Biochemist: The target is a spore coat protein U domain-containing protein from Sphingomonadales: MADDKADLSIKGNIALACTVSPDERDVTVDLNLTTEQTAGSLTYRCNGANGFTRTIVSDNSGRLNNAAGANRGFVPYTVTHSGGSGIAIGTPVSLATAFTNSLASSAAFVNGQTGQLRLILAKPASATDANPLFAGDYTDVIRVSITAN

The starting design is an 81-residue minibinder: SRYPFLRDDDLVKNVRLLEEYRDGDELVLIIQAEPVDPGNVAYALWAFHQRIRDALGDKVKIQNSYADGKLRYEVRIPLRQ

The two are predicted to dock like this:
């Protein structure tokens, strides 16, 4: 059957890509301050259409540990997070467990949303046998990830 | 008391169970406390979180926060067979 019309089917693709990027990977905090300290700026990009899940995990379960072992000392901390489009954590939380929340998709996340992760450290306390606060480096690693739904 | 870990100590005071209810296959506890030292919230929030997990086991889900002078925990206990 001859036709006086032609249909051209045109297709293209944009691949799914979701990332979290820090401005610095090595951050130094002042163990003598009990006020809010910036741990870094994080930029969230995600082009998933069905929202995404953020997970924030502390390797040391919400505390800075003496590098020679937690039995040599530790300093608990809380986190807050600034930023728009739902990335804020407006009141302090402890990473004694992973922090998980859902974020809605938007053009703002396709373009990138930036906020600051901030720490509030425990006030230095008198040393005890359970927490002797020995000299040394006190460290943790905070791992932030996003996964498209 | 059904929850003996809900007691005051040197880090937290005015410990209260605000709510206890079932949500599907989970028992939900809403727990409130105050830090004994308002200048040392980070330690209190972390330590009481650990006390809840130690008392209820590794399978509970705990969300913690601090707002308006209150430590708050939403605890979800699975009611699995």
């Amino acid at each position: 059957m001859a036709d006086d019309k032609a249909d051209l089917s045109i297709k293209g693709n944009i691949a799914l890509a979701c990332t979290v990027s820090p401005d610095e990977r090595d951050v130094t905090v002042d163990l003598n301050l009990t006020t809010e300290q910036t741990a870094g700026s994080l930029t969230y990009r995600c082009n998933g259409a069905n929202g995404f899940t953020r997970t924030i995990v502390s390797d040391n379960s919400g505390r800075l540990n003496n590098a020679a072992g937690a039995n040599r000392g530790f300093v608990p901390y809380t986190v807050t997070h600034s930023g728009g489009s739902g990335i804020a954590i407006g009141t302090p939380v402890s990473l004694a467990t992973a922090f998980t929340n859902s974020l809605a998709s938007s053009a703002a996340f396709v373009n990138g949303q930036t906020g600051q992760l901030r720490l509030i450290l425990a006030k230095p306390a008198s040393a005890t046998d359970a927490n002797p606060l020995f000299a040394g480096d006190y460290t943790d690693v905070i791992r932030v990830s996003i996964t498209a739904n | 008391s059904r929850y003996p870990f809900l007691r005051d100590d040197d880090l937290v005071k005015n410990v209260r169970l605000l709510e206890e209810y079932r949500d599907g296959d989970e028992l939900v506890l809403i727990i409130q406390a105050e830090p004994v030292d308002p200048g040392n919230v980070a330690y209190a929030l972390w330590a009481f979180h650990q006390r809840i997990r130690d008392a209820l086991g590794d399978k509970v889900k705990i969300q913690n926060s601090y707002a308006d002078g209150k430590l708050r925990y939403e605890v979800r206990i699975p009611l699995r067979q």

Where do they meet?

Structural biologist: The binder's first helix lies across target strands and loops, including Phe74, Pro76, Val93 and Ala122, while its third strand runs beside the target loop from Thr91 to Ser94. These structures are computed, so every effect on binding is a prediction rather than a measurement.

Biochemist: Is L45V/H49N predicted to bind better, worse or the same as the start?

Structural biologist: Far worse. In the starting helix, Leu45 rests on target Val93 and Ser94, and His49 on target Ala96 and Thr97. The variant cannot be placed reliably on the target. Shortening both side chains may remove needed packing, though neither change can be blamed alone.

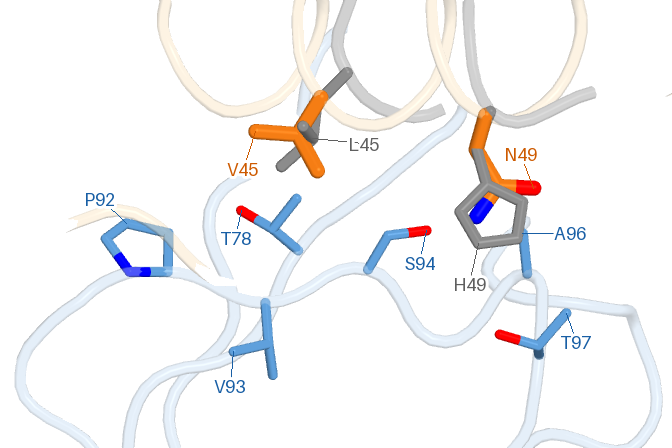
L45V/H49N near target Val93, Ser94, Ala96 and Thr97, with old side chains gray, new ones orange and target residues blue. In every panel, a dashed line is a polar contact in that particular model; some don't hold up in repeat predictions, and the text doesn't count them.

Biochemist: I'm deciding whether to order W46A. Is it expected to bind better or worse?

Structural biologist: Much worse, with no dependable binding mode. The binder's Trp46 hydrogen-bonds to the backbone of target Ser61 and nestles against Gly62, Arg63, Phe74, Pro76 and Ala96. Alanine's methyl group can neither fill that space nor donate the bond.

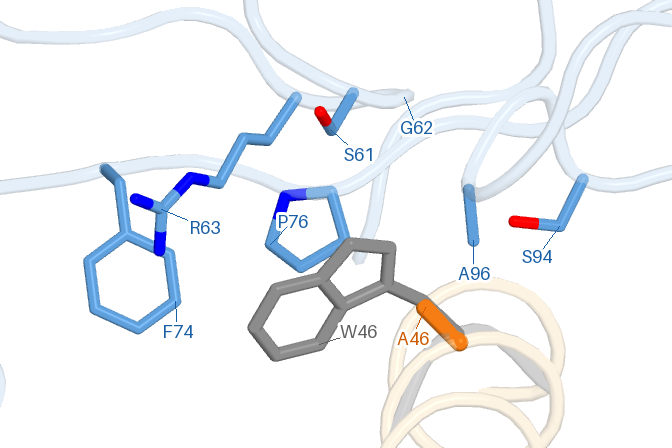
W46A laid onto the earlier pose, with target Ser61, Arg63, Phe74 and Pro76.

Biochemist: Is N40E/W46Y predicted to bind more strongly?

Structural biologist: No, it appears to bind far more weakly, and its placement is uncertain. It replaces both Trp46 and the binder's loop residue Asn40, which touches target Lys123 and hydrogen-bonds to its backbone. Tyrosine may not match tryptophan's shape, and glutamate lacks asparagine's hydrogen-bond donor, so either could be responsible.

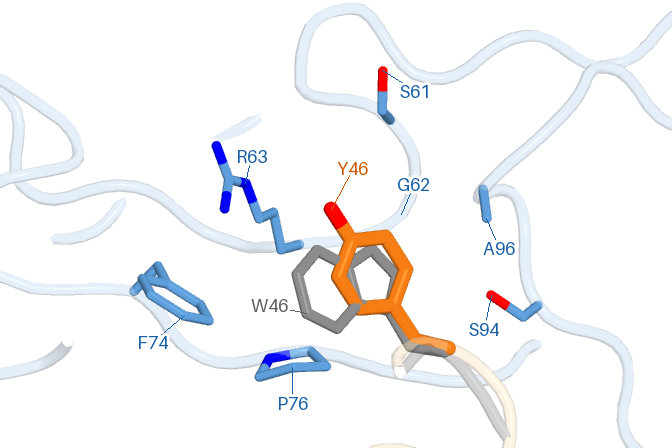
W46Y laid onto the earlier pose, with target Ser61, Arg63, Phe74 and Pro76.

Biochemist: Is N64E bad news for predicted binding?

Structural biologist: Yes, very bad news. Asn64, on the binder's third strand, lies against target Ser94 and hydrogen-bonds to its backbone. With glutamate, no convincing complex emerges, which suggests that a longer, charged side chain cannot stand in for the short amide.

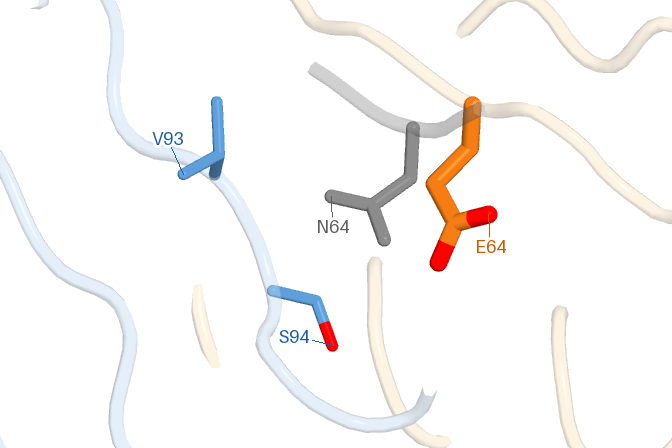
N64E beside target Val93 and Ser94.

Biochemist: Assume L45M/N64S is introduced. Is binding predicted to drop?

Structural biologist: Yes, it's predicted to drop. The binder's Met45 keeps leucine's partners and adds target Thr78, but its Ser64 only grazes the target loop, losing the bond to Ser94. That loss may outweigh new hydrogen bonds to target Thr97. The starting design is still the current lead.

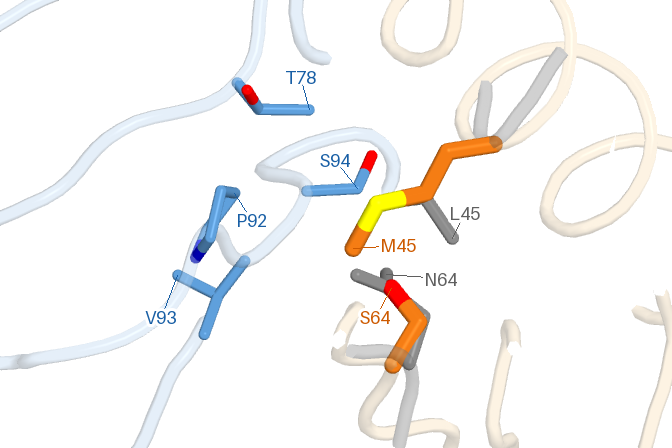
L45M/N64S with target Thr78, Pro92, Val93 and Ser94.

Biochemist: Is Q50M/A67T predicted to be an improvement on the current lead?

Structural biologist: Yes, an improvement, and both changes carry forward. Met50 on the binder's helix only brushes target Ala96, as glutamine does, and Thr67 on its third strand touches target Thr91 less than alanine does. The contacts don't explain the gain.

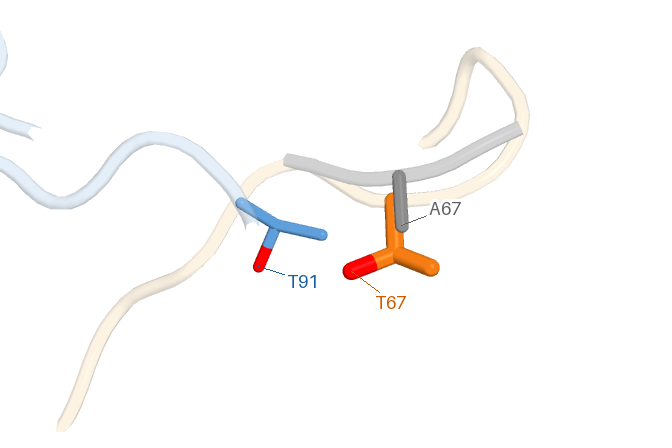
A67T beside target Thr91.

Biochemist: Is G39D better, worse or the same for predicted binding?

Structural biologist: Better, so it joins the current lead. This binder loop position hardly meets target Lys123 as either glycine or aspartate. A longer-range attraction to the lysine is conceivable, but no new contact supports it.

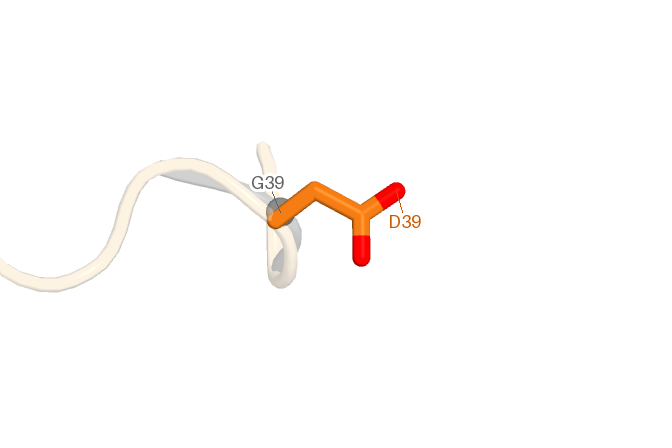
G39D, with no target residue close enough to be drawn.

Biochemist: If I order N40T/A42D/S65E, should I expect better or worse binding?

Structural biologist: Worse; predicted binding drops. The binder's Thr40 loses asparagine's hold on target Lys123, and the salt bridge from binder Asp37 to that lysine goes too. Helix position 42 trades target Tyr77 and Ala122 for Ile120 and a hydrogen bond to Thr78, while strand position 65 stays marginal. Releasing the lysine is one plausible cost.

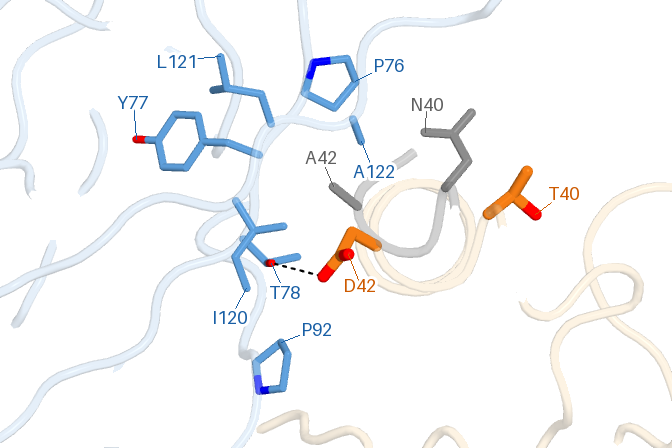
A42D/N40T with target Tyr77, Thr78, Ile120 and Ala122.

Biochemist: Is Y43H/R53V/N64R predicted to bind more strongly?

Structural biologist: No, far more weakly, with no trustworthy placement. In the current lead, Tyr43 sits against target Pro76 and Ala122 and hydrogen-bonds to Asn131, while binder Arg53 is peripheral. Replacing the binder's Asn64 again accompanies a loss, but shrinking the tyrosine could matter as well.

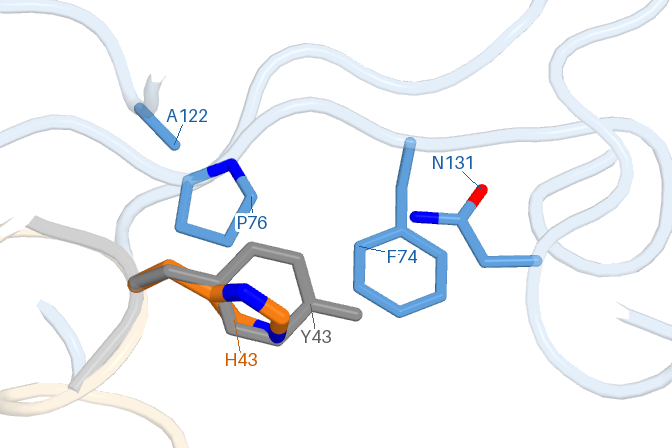
Y43H laid onto the earlier pose, with target Phe74, Pro76, Ala122 and Asn131.

Biochemist: Is L45Q bad news for binding?

Structural biologist: No, the prediction is neither good nor bad, and the current lead stays. Glutamine gives up leucine's packing on target Val93 and Ser94, but meets Thr78 and hydrogen-bonds to the Pro92 backbone. Elsewhere, a bond to target Thr97 appears, while the Lys123 salt bridge and Asn131 bond vanish. The trades seem to cancel.

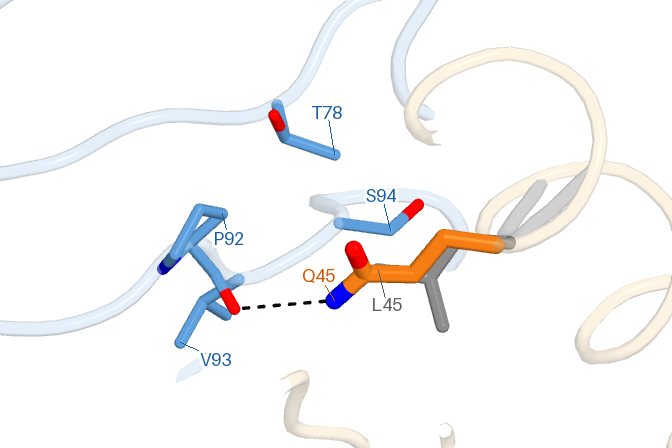
L45Q among target Thr78, Pro92, Val93 and Ser94.

Biochemist: Suppose V41F/A42P/H49N goes in. Is binding predicted to drop?

Structural biologist: No, it's predicted to rise, and all three changes enter the current lead. The binder's Val41 has no steady partner, whereas Phe41 reaches target Thr78, Pro92 and Ile120. Its Pro42 keeps target Tyr77 and Ala122 and adds Thr78, Ile120 and Leu121, sitting in the helix's first turn, where proline is often tolerated.

The binder's Asn49 keeps target Ala96 but leaves Thr97, which binder Ile62 now engages through packing and a backbone hydrogen bond. Broader nonpolar packing probably explains the gain, though no change is isolated.

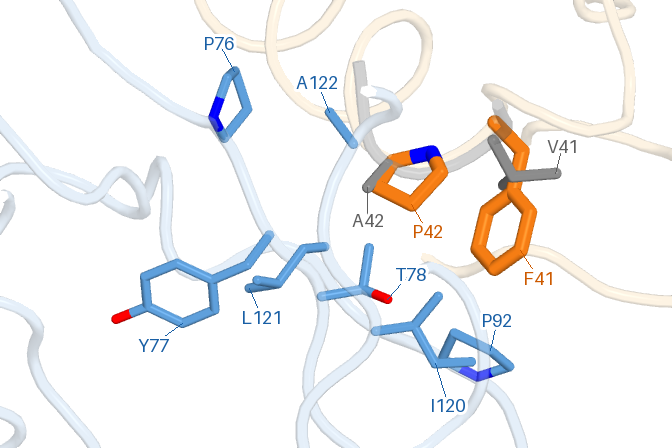
A42P/V41F with target Tyr77, Thr78, Pro92, Ile120, Leu121 and Ala122.

Biochemist: Is L45W/W46D/T67H a predicted improvement on the current lead?

Structural biologist: No, a large step backward, leaving no credible bound arrangement. Aspartate puts a small charged group where the binder's Trp46 covers target Phe74 and Pro76. The bulkier residues at binder positions 45 and 67 might also crowd target Val93 and Thr91.

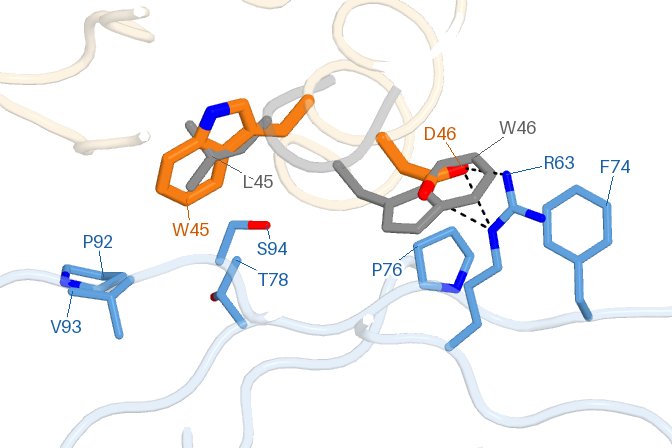
W46D/L45W with target Arg63, Phe74, Pro76, Val93 and Ser94.

Biochemist: Does D39G/R53K come out better, worse or the same?

Structural biologist: About the same in predicted binding, so it isn't kept. Binder position 39 still skims target Lys123, and helix position 53 still skims target Ala96 and Thr97. The contacts don't show why undoing G39D costs nothing here; its benefit may depend on the other residues present.

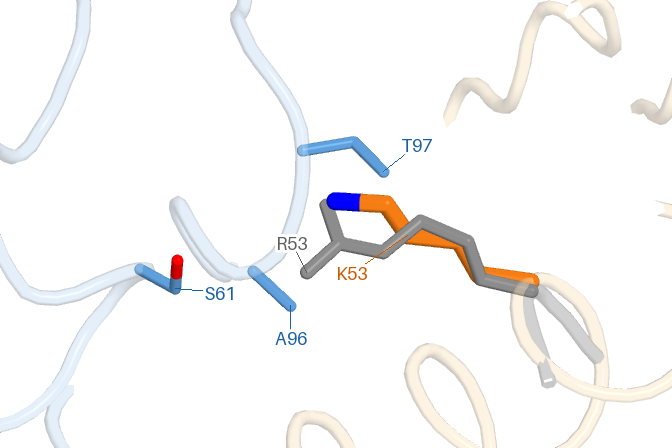
R53K near target Ser61, Ala96 and Thr97.

Biochemist: I'm considering ordering I62V. Is it expected to bind better or worse?

Structural biologist: Neither, it's about the same, and isoleucine stays. On the binder's third strand, valine loses the packing against target Thr97 but keeps the backbone hydrogen bond. Binder Arg53 now leans on that threonine, perhaps compensating.

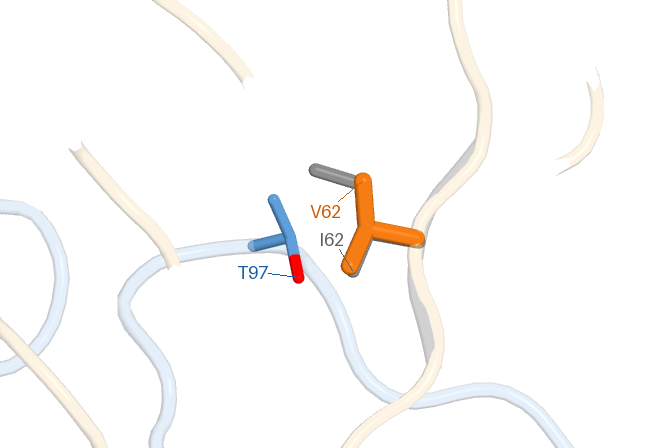
I62V beside target Thr97.

Biochemist: Is F41V/L45A predicted to bind more strongly?

Structural biologist: No, it appears to bind more weakly. Valine gives up phenylalanine's contacts with target Thr78, Pro92 and Ile120, and alanine loses leucine's packing on target Val93 and Ser94. New hydrogen bonds to target Thr97 and Thr100 apparently cannot replace that nonpolar surface.

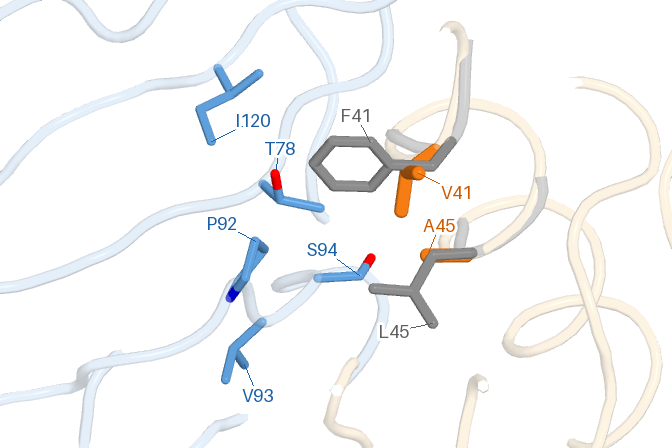
L45A/F41V with target Thr78, Pro92, Val93, Ser94 and Ile120.

Biochemist: Would S65T be bad news for binding?

Structural biologist: No, it's predicted to be neither good nor bad, so serine stays. The binder's Ser65 only grazes the target loop, while threonine hydrogen-bonds to target Thr91 and the Pro92 backbone. Those bonds may simply replace ones to water.

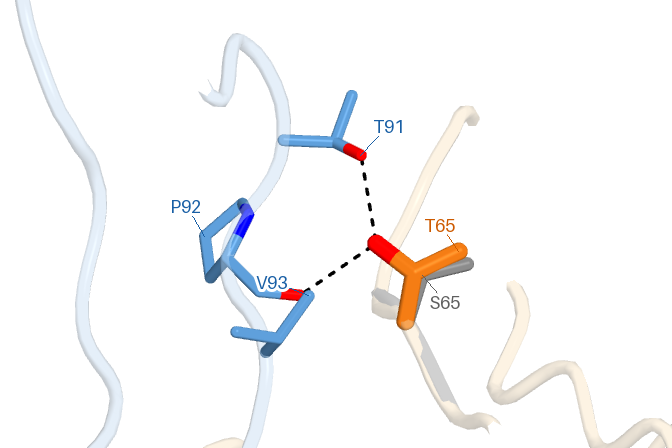
S65T beside target Thr91, Pro92 and Val93.

Biochemist: Which design is best overall?

Structural biologist: The one carrying G39D/V41F/A42P/H49N/Q50M/A67T, which is predicted to bind far better than the start, with a confidently modeled interface: SRYPFLRDDDLVKNVRLLEEYRDGDELVLIIQAEPVDPDNFPYALWAFNMRIRDALGDKVKIQNSYTDGKLRYEVRIPLRQ

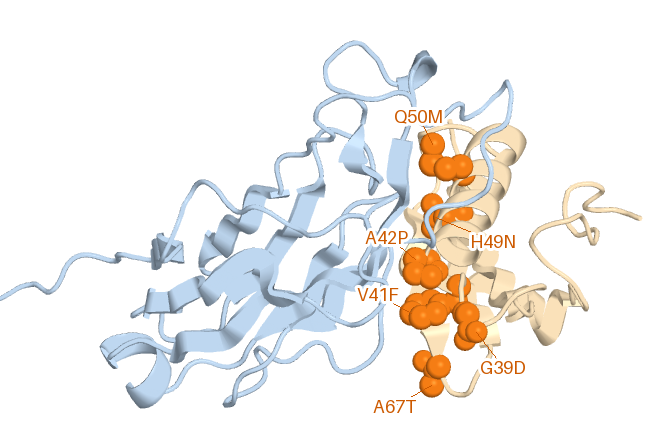
The whole final complex, with the target pale blue, the binder pale orange and side chains that differ from the start as orange spheres.

Biochemist: So what does this target want from a binder?

Structural biologist: The predictions favor a largely nonpolar helix face flanked by hydrogen bonds to the target's backbone. On that helix, they favor Trp46 against target Phe74 and Pro76, with binder Tyr43 alongside, and the pair Phe41 and Pro42 over target Thr78 and Ile120. Binder position 45 accepts leucine or glutamine. At the flanks, they favor short amides: binder Asn64 for target Ser94 and, less certainly, binder Asn40 for target Lys123, which also pairs with binder Asp37.

Binder positions 53, 62 and 65 appear to tolerate conservative changes, and extra hydrogen bonds do not necessarily help. The predictions argue against trimming binder positions 41 and 45 together and, most clearly, against shrinking its Trp46 or replacing its Asn64 with a long, charged side chain.